# Side-chain swaps in an antibody against organic hydroperoxide resistance protein

One arginine stands out at this site on organic hydroperoxide resistance protein from Alphaproteobacteria. It sits in a loop just past a helix, where acidic side chains of an antibody Fv gather around it. Every structure here, and every effect on binding, comes from a prediction model's assessment of the interface, not from measurement.

Target sequence: MRSRTAPYQTQVTALGGRSGAAASADGRLKLRLDGPRDPAGKGTNPEQLFAAAYAACFLSSLQRVARDEGVELAADSNVTASVGLGERLSVLLSVDLPGVAEEEAARLAAAAHRICPYSRAIRGNVEVRLSVA

Starting antibody: VH: EVQLVQSGAEVKKPGSSVKVSCKASGYTFKYYEISWVRQAPGQGLEWMGEIFAYYGTTYYAQKFQGRVTITADESTSTAYMELSSLRSEDTAVYYCAREKDNDENLAYWGQGTLVTVSS VL: NFMLTQPHSVSESPGKTVTISCTRSSGSIRFNPVQWYQQRPGSAPTTVIYRNSSRPSGVPDRFSGSIDSSSNSASLTISGLKTEDEADYYCQSYDDSTNAMVFGGGTKLTVL

Co-folded model of the target and the binder:
């Protein structure tokens, strides 16, 4: 059953900014936020949240293009998103596909980058580099 | 080598429709957007819309919303642009184009298709 | 949504330098990278600058691009002008609010 008119939506409310809290309306997400250089802080930060979302979404896109191309991915396949914030955001996506040859892994990563909703949302604006292990 | 080969020139009457094809080769068609850009004689480039075949997602310039339909056929690696309710000011060369690397740089262009609308 | 405004025409002598401007009407020029295309009569456009200042392979280094936040504009600069540079030039950027590519009106460069 496919909905053509009601895409998934979710809501998250933040208080206190980079030192504070965020929670989703449905209660699935509850976070404390602290500055990354605060030695007493145990909370996460916006850059970690962006990195987690992007890494998970990119891995999902990798799984999708792999299925399309008949490539089986090992259960420990992974993506690491390294997010820097200077004047602008920057991203390095490090892709590790055990048992997949380096050249094929690079092709799958490039294809995933073209279909990934996060990659598409930031195209032409955020520098995103890809690497394969 | 990336190539975009378009269908031939057409002569149309006002009020009719035209459907221009763009056959892609040299890459995996569904992984890249195809944009349509037109240029009336002596005039500038005008973006009409695009399709991303992987998701079937289309975007249209506001000026053409309701008159333009962009489609893709993955089995033939072909994009189509259909413009309805043709007027004389729709006389133009119609191009398809592809981005190079997810960078909004339209690096690959078809040869263009002249559509002439005259009574 | 925004417009990109270019001068209708510019002219200059061989060997000299010309600059073609591209002014964004709303929102910062920095929000979306600017591309520049060259089009000769009867041909499809070709990219001479992308991402504000990068040159595709095969484009001479006398072509350069820049942006200026204070005037909210992009510029294409062609030094050492040659007669083969005579063409129409278009700037282009992406409009996030409408999910549309926007082209400037184009500039006819005449090399006298």
């Amino acid at each position: 059953m496919r909905s053509r008119t009601a895409p998934y939506q979710t809501q998250v409310t933040a208080l206190g900014g980079r030192s504070g809290a965020a929670a989703s309306a449905d209660g699935r997400l509850k976070l404390r936020l602290d500055g990354p250089r605060d030695p007493a802080g145990k909370g996460t930060n916006p850059e970690q949240l962006f990195a987690a979302a992007y890494a998970a979404c990119f891995l999902s896109s990798l799984q999708r293009v792999a299925r399309d191309e008949g490539v089986e991915l090992a259960a420990d396949s992974n993506v690491t998103a390294s997010v820097g914030l200077g004047e602008r955001l920057s991203v390095l996506l490090s892709v590790d596909l055990p048992g997949v040859a380096e050249e094929e892994a690079a092709r799958l990563a490039a294809a995933a980058h073209r279909i990934c909703p996060y990659s598409r949302a930031i195209r032409g604006n955020v520098e995103v580099r890809l690497s394969v292990a | 080598e990336v190539q975009l080969v378009q269908s031939g020139a057409e002569v149309k009457k006002p009020g009719s429709s035209v459907k221009v094809s763009c056959k892609a080769s040299g890459y995996t068609f569904k992984y890249y957007e195809i944009s349509w850009v037109r240029q009336a004689p002596g005039q500038g480039l005008e973006w009409m819309g695009e399709i991303f075949a992987y998701y079937g997602t289309t975007y249209y310039a506001q000026k053409f919303q309701g008159r333009v339909t962009i489609t893709a056929d993955e089995s033939t690696s072909t994009a189509y642009m259909e413009l309805s309710s043709l007027r004389s000011e729709d006389t133009a060369v119609y191009y398809c184009a592809r981005e190079k690397d997810n960078d909004e740089n339209l690096a690959y262009w078809g040869q263009g298709t002249l559509v002439t609308v005259s009574s | 949504n925004f417009m990109l405004t270019q001068p209708h025409s510019v002219s200059e002598s061989p060997g000299k330098t010309v600059t073609i401007s591209c002014t964004r009407s709303s929102g910062s020029i920095r929000f979306n990278p600017v591309q520049w295309y060259q089009q000769r009569p009867g041909s499809a456009p070709t990219t001479v600058i992308y991402r504000n200042s990068s040159r595709p392979s095969g484009v001479p280094d006398r072509f350069s691009g820049s942006i200026d936040s204070s005037s909210n504009s992009a510029s294409l600069t062609i030094s050492g002008l040659k007669t083969e540079d005579e063409a129409d030039y278009y700037c282009q950027s992406y409009d996030d609010s409408t999910n549309a590519m926007v082209f400037g009106g184009g500039t006819k460069l005449t090399v006298l």

Numbering runs sequentially along each chain, making that arginine the target's Arg123. Antibody residues are marked heavy-chain or light-chain, and all others are the target's. Each candidate is made from the current lead, initially the starting antibody, and compared with it.

## Glutamate in place of heavy-chain Tyr55

In CDR-H2, heavy-chain Tyr55 rests against the target's Ile115 and hydrogen-bonds to its backbone. What happens with glutamate here?

Predicted affinity falls. The model cannot place this candidate reliably, but a flexible acid is probably a poor substitute for a ring covering isoleucine.

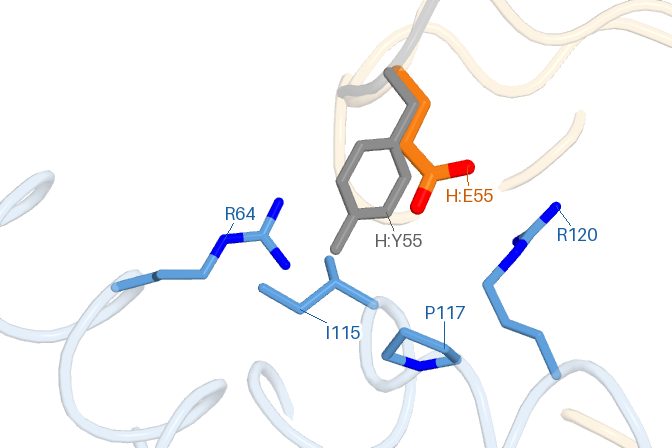
Glutamate in place of heavy-chain Tyr55, with the old side chain gray, the new one orange, and target Arg64, Ile115, Pro117 and Arg120 blue. These views use one predicted model apiece and draw its polar contacts as dashes; some don't hold up in repeat predictions, and the text doesn't count them.

## Proline in place of heavy-chain Tyr31

Heavy-chain Tyr31, in CDR-H1, lies against helical Val65, Ala111, Arg114 and Ile115 and hydrogen-bonds to Glu69. How does proline compare?

Predicted binding is about the same, and the lead stays. Proline only grazes Arg114 and Ile115, and the antibody shifts. Heavy-chain Lys30 loses its salt bridge to Asp68, while heavy-chain Asn102 trades contact with Arg123 for a hydrogen bond to the Arg114 backbone. The rearrangement may offset the missing aromatic ring.

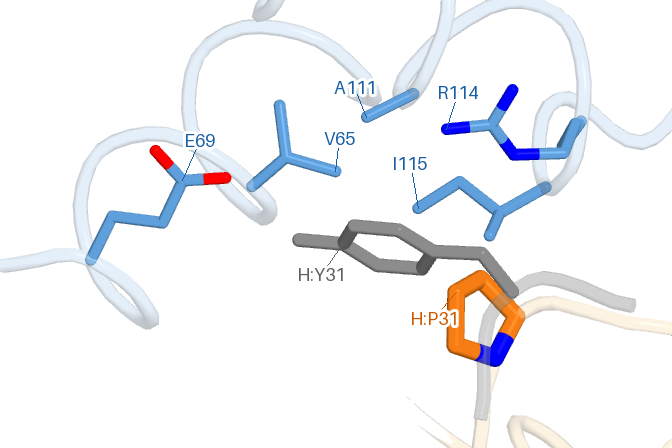
Proline in place of heavy-chain Tyr31, with target Val65, Glu69, Ala111, Arg114 and Ile115.

## Lysine in place of heavy-chain Tyr31

What if lysine replaces that same tyrosine, between acidic Glu69 and basic Arg114?

This swap is predicted to impair binding, and no dependable pose emerges. Since proline is tolerated, losing tyrosine seems an insufficient explanation. A positive charge near Arg114 may be the difficulty.

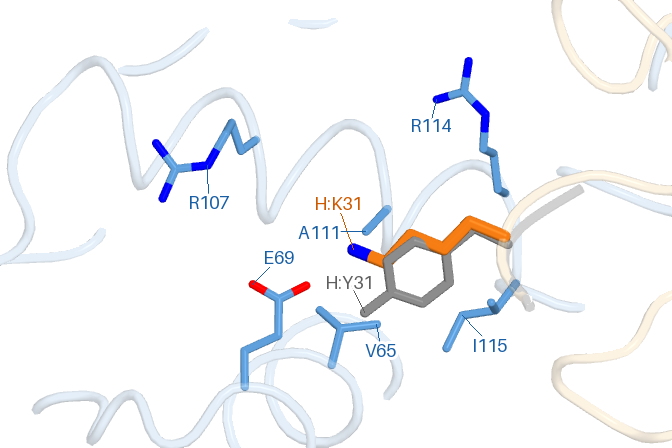
Lysine in place of heavy-chain Tyr31, laid onto the lead's pose, with target Glu69, Arg107, Arg114 and Ile115.

## Valine in place of heavy-chain Tyr54

Heavy-chain Tyr54 of CDR-H2 contacts Arg64, Asp68 and Ile115, with a hydrogen bond to Asp68. How does valine fare?

The candidate is less likely to bind, by the model. Its placement is uncertain, but valine lacks a hydroxyl and is probably too short to span these residues.

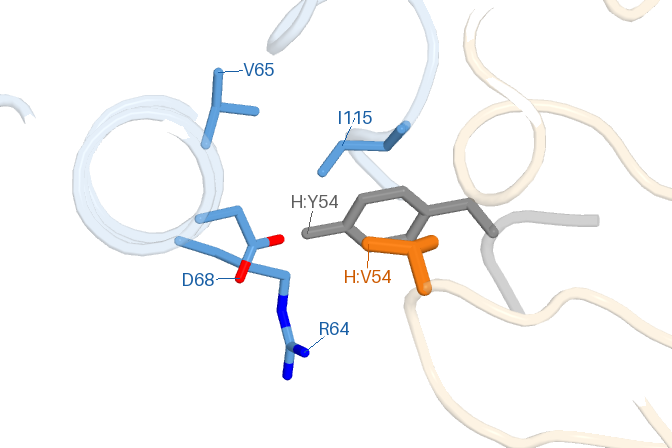
Valine in place of heavy-chain Tyr54, with target Arg64, Val65, Asp68 and Ile115.

## Phenylalanine in place of light-chain Pro33

In CDR-L1, light-chain Pro33 sits against Gly124 in a target loop. What does phenylalanine do here?

Predicted affinity rises, making this the current lead. The new residue covers Gly124, Asn125 and Val126, and its backbone hydrogen-bonds to that of Gly124. Elsewhere, heavy-chain Glu104 meets Arg123, and the backbone of light-chain Arg30 bonds to Arg88. The broad ring probably helps, as may the backbone NH that proline lacks.

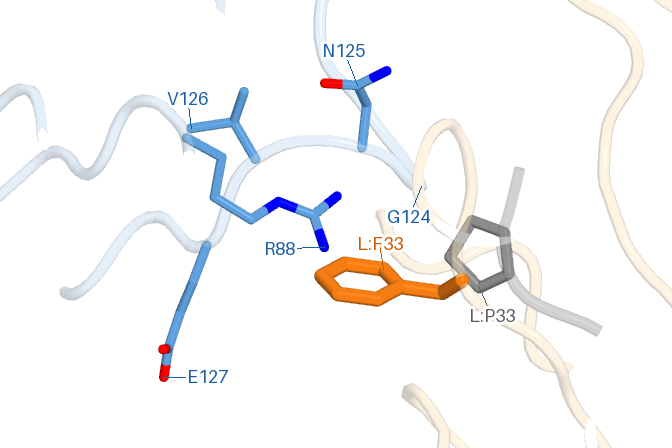
Phenylalanine in place of light-chain Pro33, with target Arg88 and Gly124 through Glu127.

## Aspartate in place of heavy-chain Glu33

Heavy-chain Glu33, in CDR-H1, now forms salt bridges with Arg114, Arg120 and Arg123. Does shortening it to aspartate matter?

The swap is expected to enhance affinity and is carried forward. Aspartate keeps the bridges to Arg120 and Arg123, while Arg114 hydrogen-bonds to heavy-chain Tyr32 instead of heavy-chain Tyr31 and Asn102. A shorter acid may fit more easily among the arginines, though the contacts do not settle this.

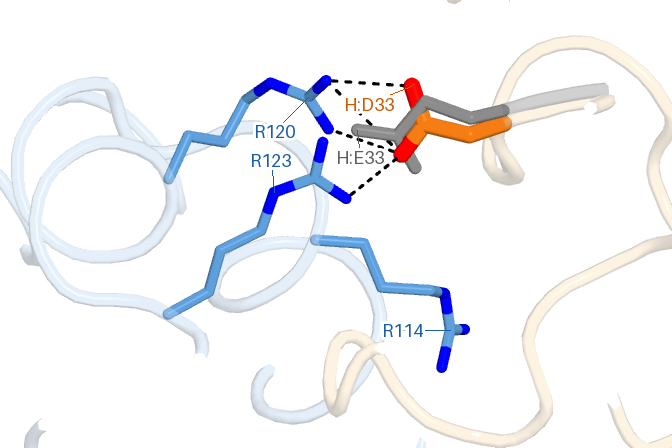
Aspartate in place of heavy-chain Glu33, with target Arg114, Arg120 and Arg123.

## Asparagine in place of light-chain Asp96

Light-chain Asp96 of CDR-L3 hydrogen-bonds to Asn125. What follows from using neutral asparagine?

Expected affinity hardly moves, so aspartate stays. Asparagine merely brushes Ala121, Arg123 and Asn125, suggesting that the lost bond contributes little.

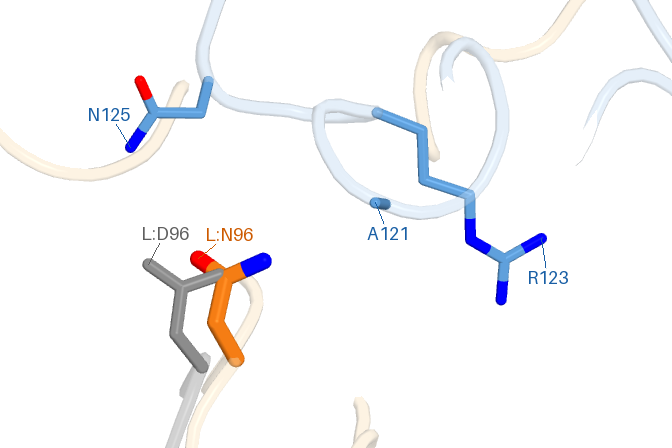
Asparagine in place of light-chain Asp96, with target Ala121, Arg123 and Asn125.

## Asparagine in place of light-chain Ser54

Light-chain Ser54, in CDR-L2, has no lasting contact with the target. Does asparagine change anything?

The model finds binding about equally likely, and the lead stands. Although heavy-chain Glu104 gains contact with Gly124, the asparagine finds no partner, probably because it is too distant.

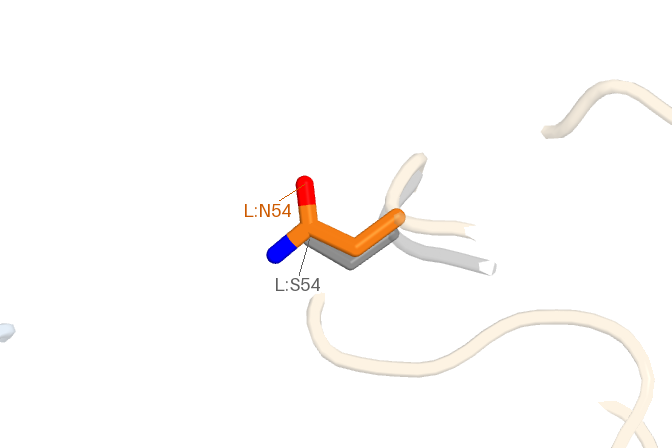
Asparagine in place of light-chain Ser54, with no target residue near enough to draw.

## Glycine in place of heavy-chain Glu104

In CDR-H3, heavy-chain Glu104 only skims Arg123 and Gly124. What comes of removing its side chain with a swap to glycine?

This candidate is predicted to bind more tightly and becomes the current lead. Glycine itself scarcely meets Gly124, but heavy-chain Asn102 gains a backbone-to-backbone hydrogen bond there. Light-chain Arg51 also forms a salt bridge with Glu127, and heavy-chain Tyr31 settles against Val65. Glycine's small size and flexibility may let its neighbours seat better.

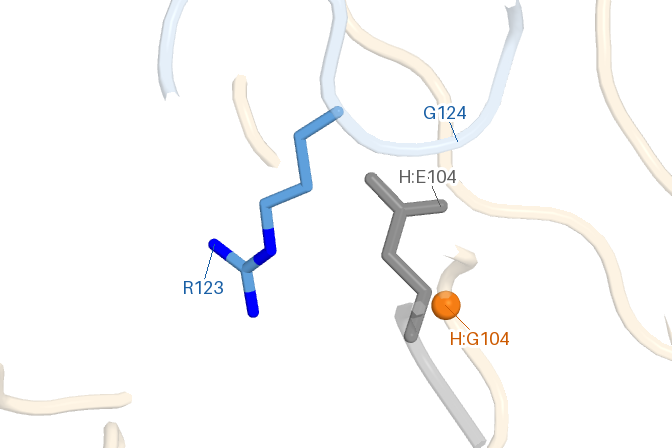
Glycine in place of heavy-chain Glu104, with target Arg123 and Gly124.

## Glutamine in place of light-chain Phe33

Light-chain Phe33 now lies along Gly124 through Glu127, retaining its backbone bond to Gly124. How does glutamine compare?

It is expected to reduce affinity, so phenylalanine remains. The backbone bond survives and the backbone of light-chain Phe31 gains one to Asn125, but glutamine lies against Gly124 alone. The ring's wider coverage therefore seems to matter in itself.

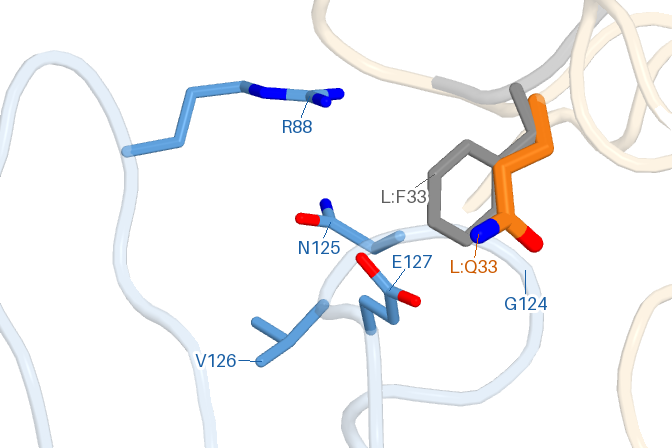
Glutamine in place of light-chain Phe33, with target Arg88 and Gly124 through Glu127.

## Aspartate in place of light-chain Asn32

Light-chain Asn32 of CDR-L1 lightly touches Arg88, Gly124 and Asn125. What does aspartate's charge do?

Predicted affinity stays roughly level, and the swap is set aside. The same faint contacts persist, with no salt bridge to Arg88, so the charge apparently goes unused.

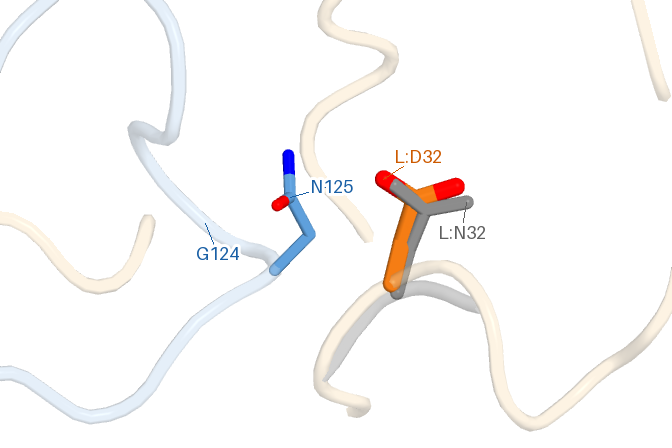
Aspartate in place of light-chain Asn32, with target Gly124 and Asn125.

## Arginine in place of heavy-chain Lys30

Heavy-chain Lys30, in CDR-H1, makes a salt bridge with Asp68. How does arginine serve?

Modelled binding is much the same, so lysine stays. Arginine makes only glancing contact with Asp68 and Glu69, suggesting that the bridge is dispensable.

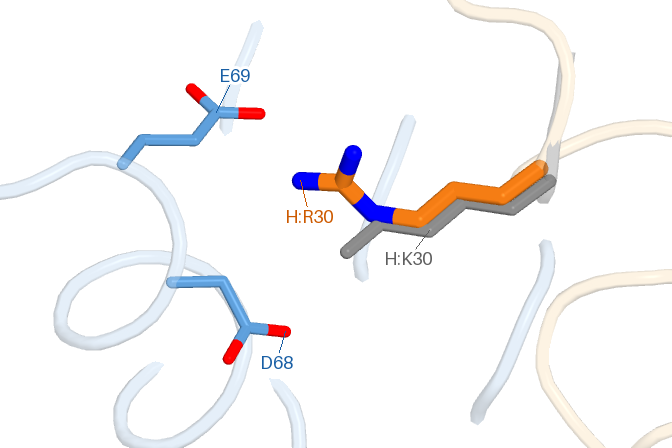
Arginine in place of heavy-chain Lys30, with target Asp68 and Glu69.

## Tyrosine in place of heavy-chain Asp33

Heavy-chain Asp33 pairs its charge with Arg120 and Arg123. What happens with tyrosine here?

Predicted affinity falls sharply, and the lead keeps aspartate. Tyrosine hydrogen-bonds to Arg120 and leans on Arg123, while heavy-chain Tyr55 gains contact with Arg120. These contacts probably cannot repay the lost salt bridges in so positive a patch.

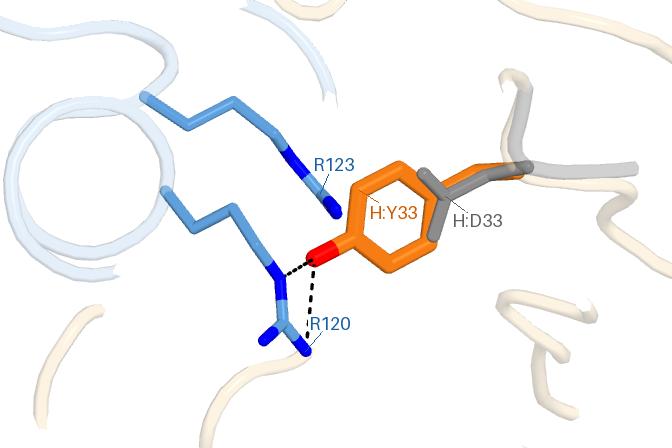
Tyrosine in place of heavy-chain Asp33, with target Arg120 and Arg123.

## Asparagine in place of light-chain Asp96, alongside heavy-chain Gly104

Light-chain Asp96 still hydrogen-bonds to Asn125. How does asparagine fare in the current lead?

Here it is predicted to improve binding and is kept. Asparagine hydrogen-bonds to the Ala121 backbone, and the backbone of light-chain Phe31 bonds to Asn125, although heavy-chain Tyr31 leaves Ile115. Only heavy-chain Gly104 distinguishes this candidate from the earlier one with this swap, so glycine may permit the new arrangement.

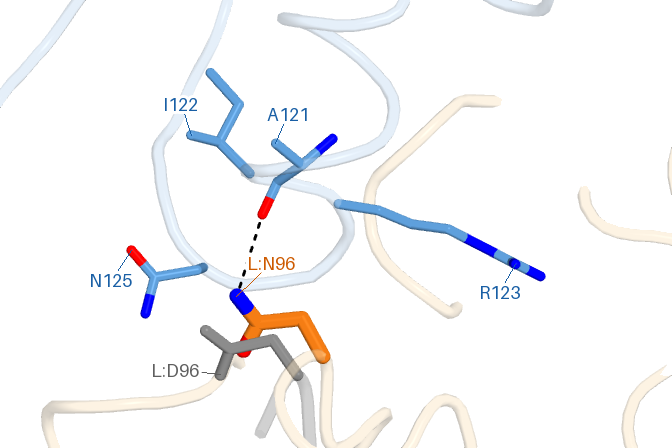
Asparagine in place of light-chain Asp96, with target Ala121, Ile122, Arg123 and Asn125.

## Alanine in place of light-chain Tyr94

Light-chain Tyr94 of CDR-L3 presses against Arg123 and Gly124 and hydrogen-bonds to the arginine. What does trimming it to alanine do?

The candidate is predicted to bind more weakly and is dropped. Alanine makes no stable contact. Heavy-chain Glu99 loses its bridge to Arg114, and light-chain Arg51 no longer lies against Glu127. Heavy-chain Asn102 moves a hydrogen bond from the backbone of Ser119 to that of His113, and heavy-chain Tyr31 regains Ile115. The missing tyrosine probably both holds the target loop and steadies its surroundings.

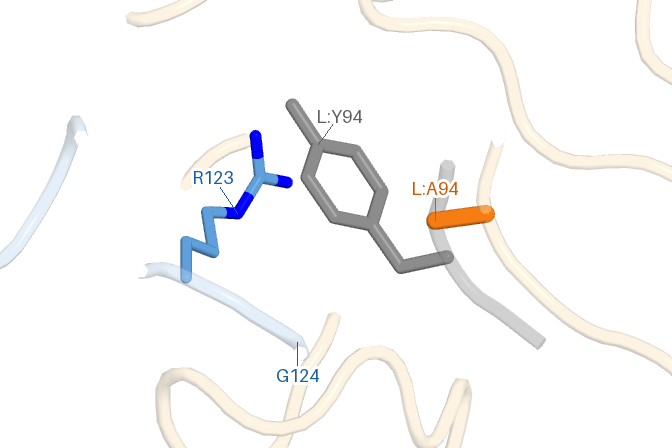
Alanine in place of light-chain Tyr94, with target Arg123 and Gly124.

## Tryptophan in place of light-chain Arg30

Light-chain Arg30, in CDR-L1, forms a salt bridge with Glu87 and bonds through its backbone to Arg88. What does tryptophan change?

Expected affinity is essentially unchanged, so arginine stays. The ring rests on Glu87 and the backbone bond persists, while heavy-chain Lys30 loses its bridge to Asp68. Packing may compensate for the lost charge pairing.

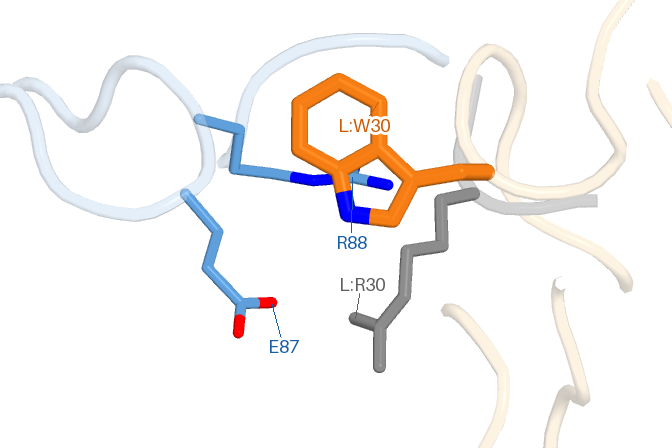
Tryptophan in place of light-chain Arg30, with target Glu87 and Arg88.

## What the target wants from a binder

The best design carries heavy-chain Asp33 and Gly104 with light-chain Phe33 and Asn96, and is predicted to bind far more tightly than the start.

Its sequence: VH: EVQLVQSGAEVKKPGSSVKVSCKASGYTFKYYDISWVRQAPGQGLEWMGEIFAYYGTTYYAQKFQGRVTITADESTSTAYMELSSLRSEDTAVYYCAREKDNDGNLAYWGQGTLVTVSS VL: NFMLTQPHSVSESPGKTVTISCTRSSGSIRFNFVQWYQQRPGSAPTTVIYRNSSRPSGVPDRFSGSIDSSSNSASLTISGLKTEDEADYYCQSYDNSTNAMVFGGGTKLTVL

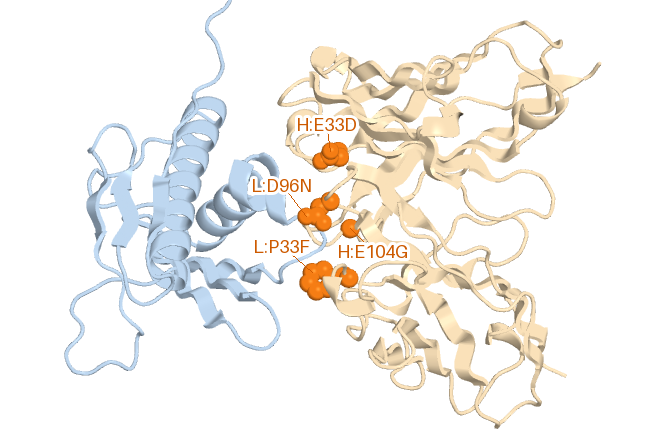
The whole final complex, with the target pale blue, the antibody pale orange and side chains that differ from the start as orange spheres.

The predictions favor acids facing Arg114, Arg120 and Arg123, especially a short one at heavy-chain position 33. Heavy-chain Glu50 and Glu99 also form salt bridges in this patch, though neither is varied. Aromatic rings are favored on either side: heavy-chain Tyr54 and Tyr55 around Ile115, and light-chain Phe33 and Tyr94 along the loop from Arg123 to Glu127. Glycine suits heavy-chain position 104 and, with it present, asparagine suits light-chain position 96.

The model tolerates the swaps tried at heavy-chain position 30 and light-chain positions 30, 32 and 54. It disfavors lysine at heavy-chain position 31, small or flexible polar replacements for the flanking rings, and above all tyrosine in place of the acid at heavy-chain position 33.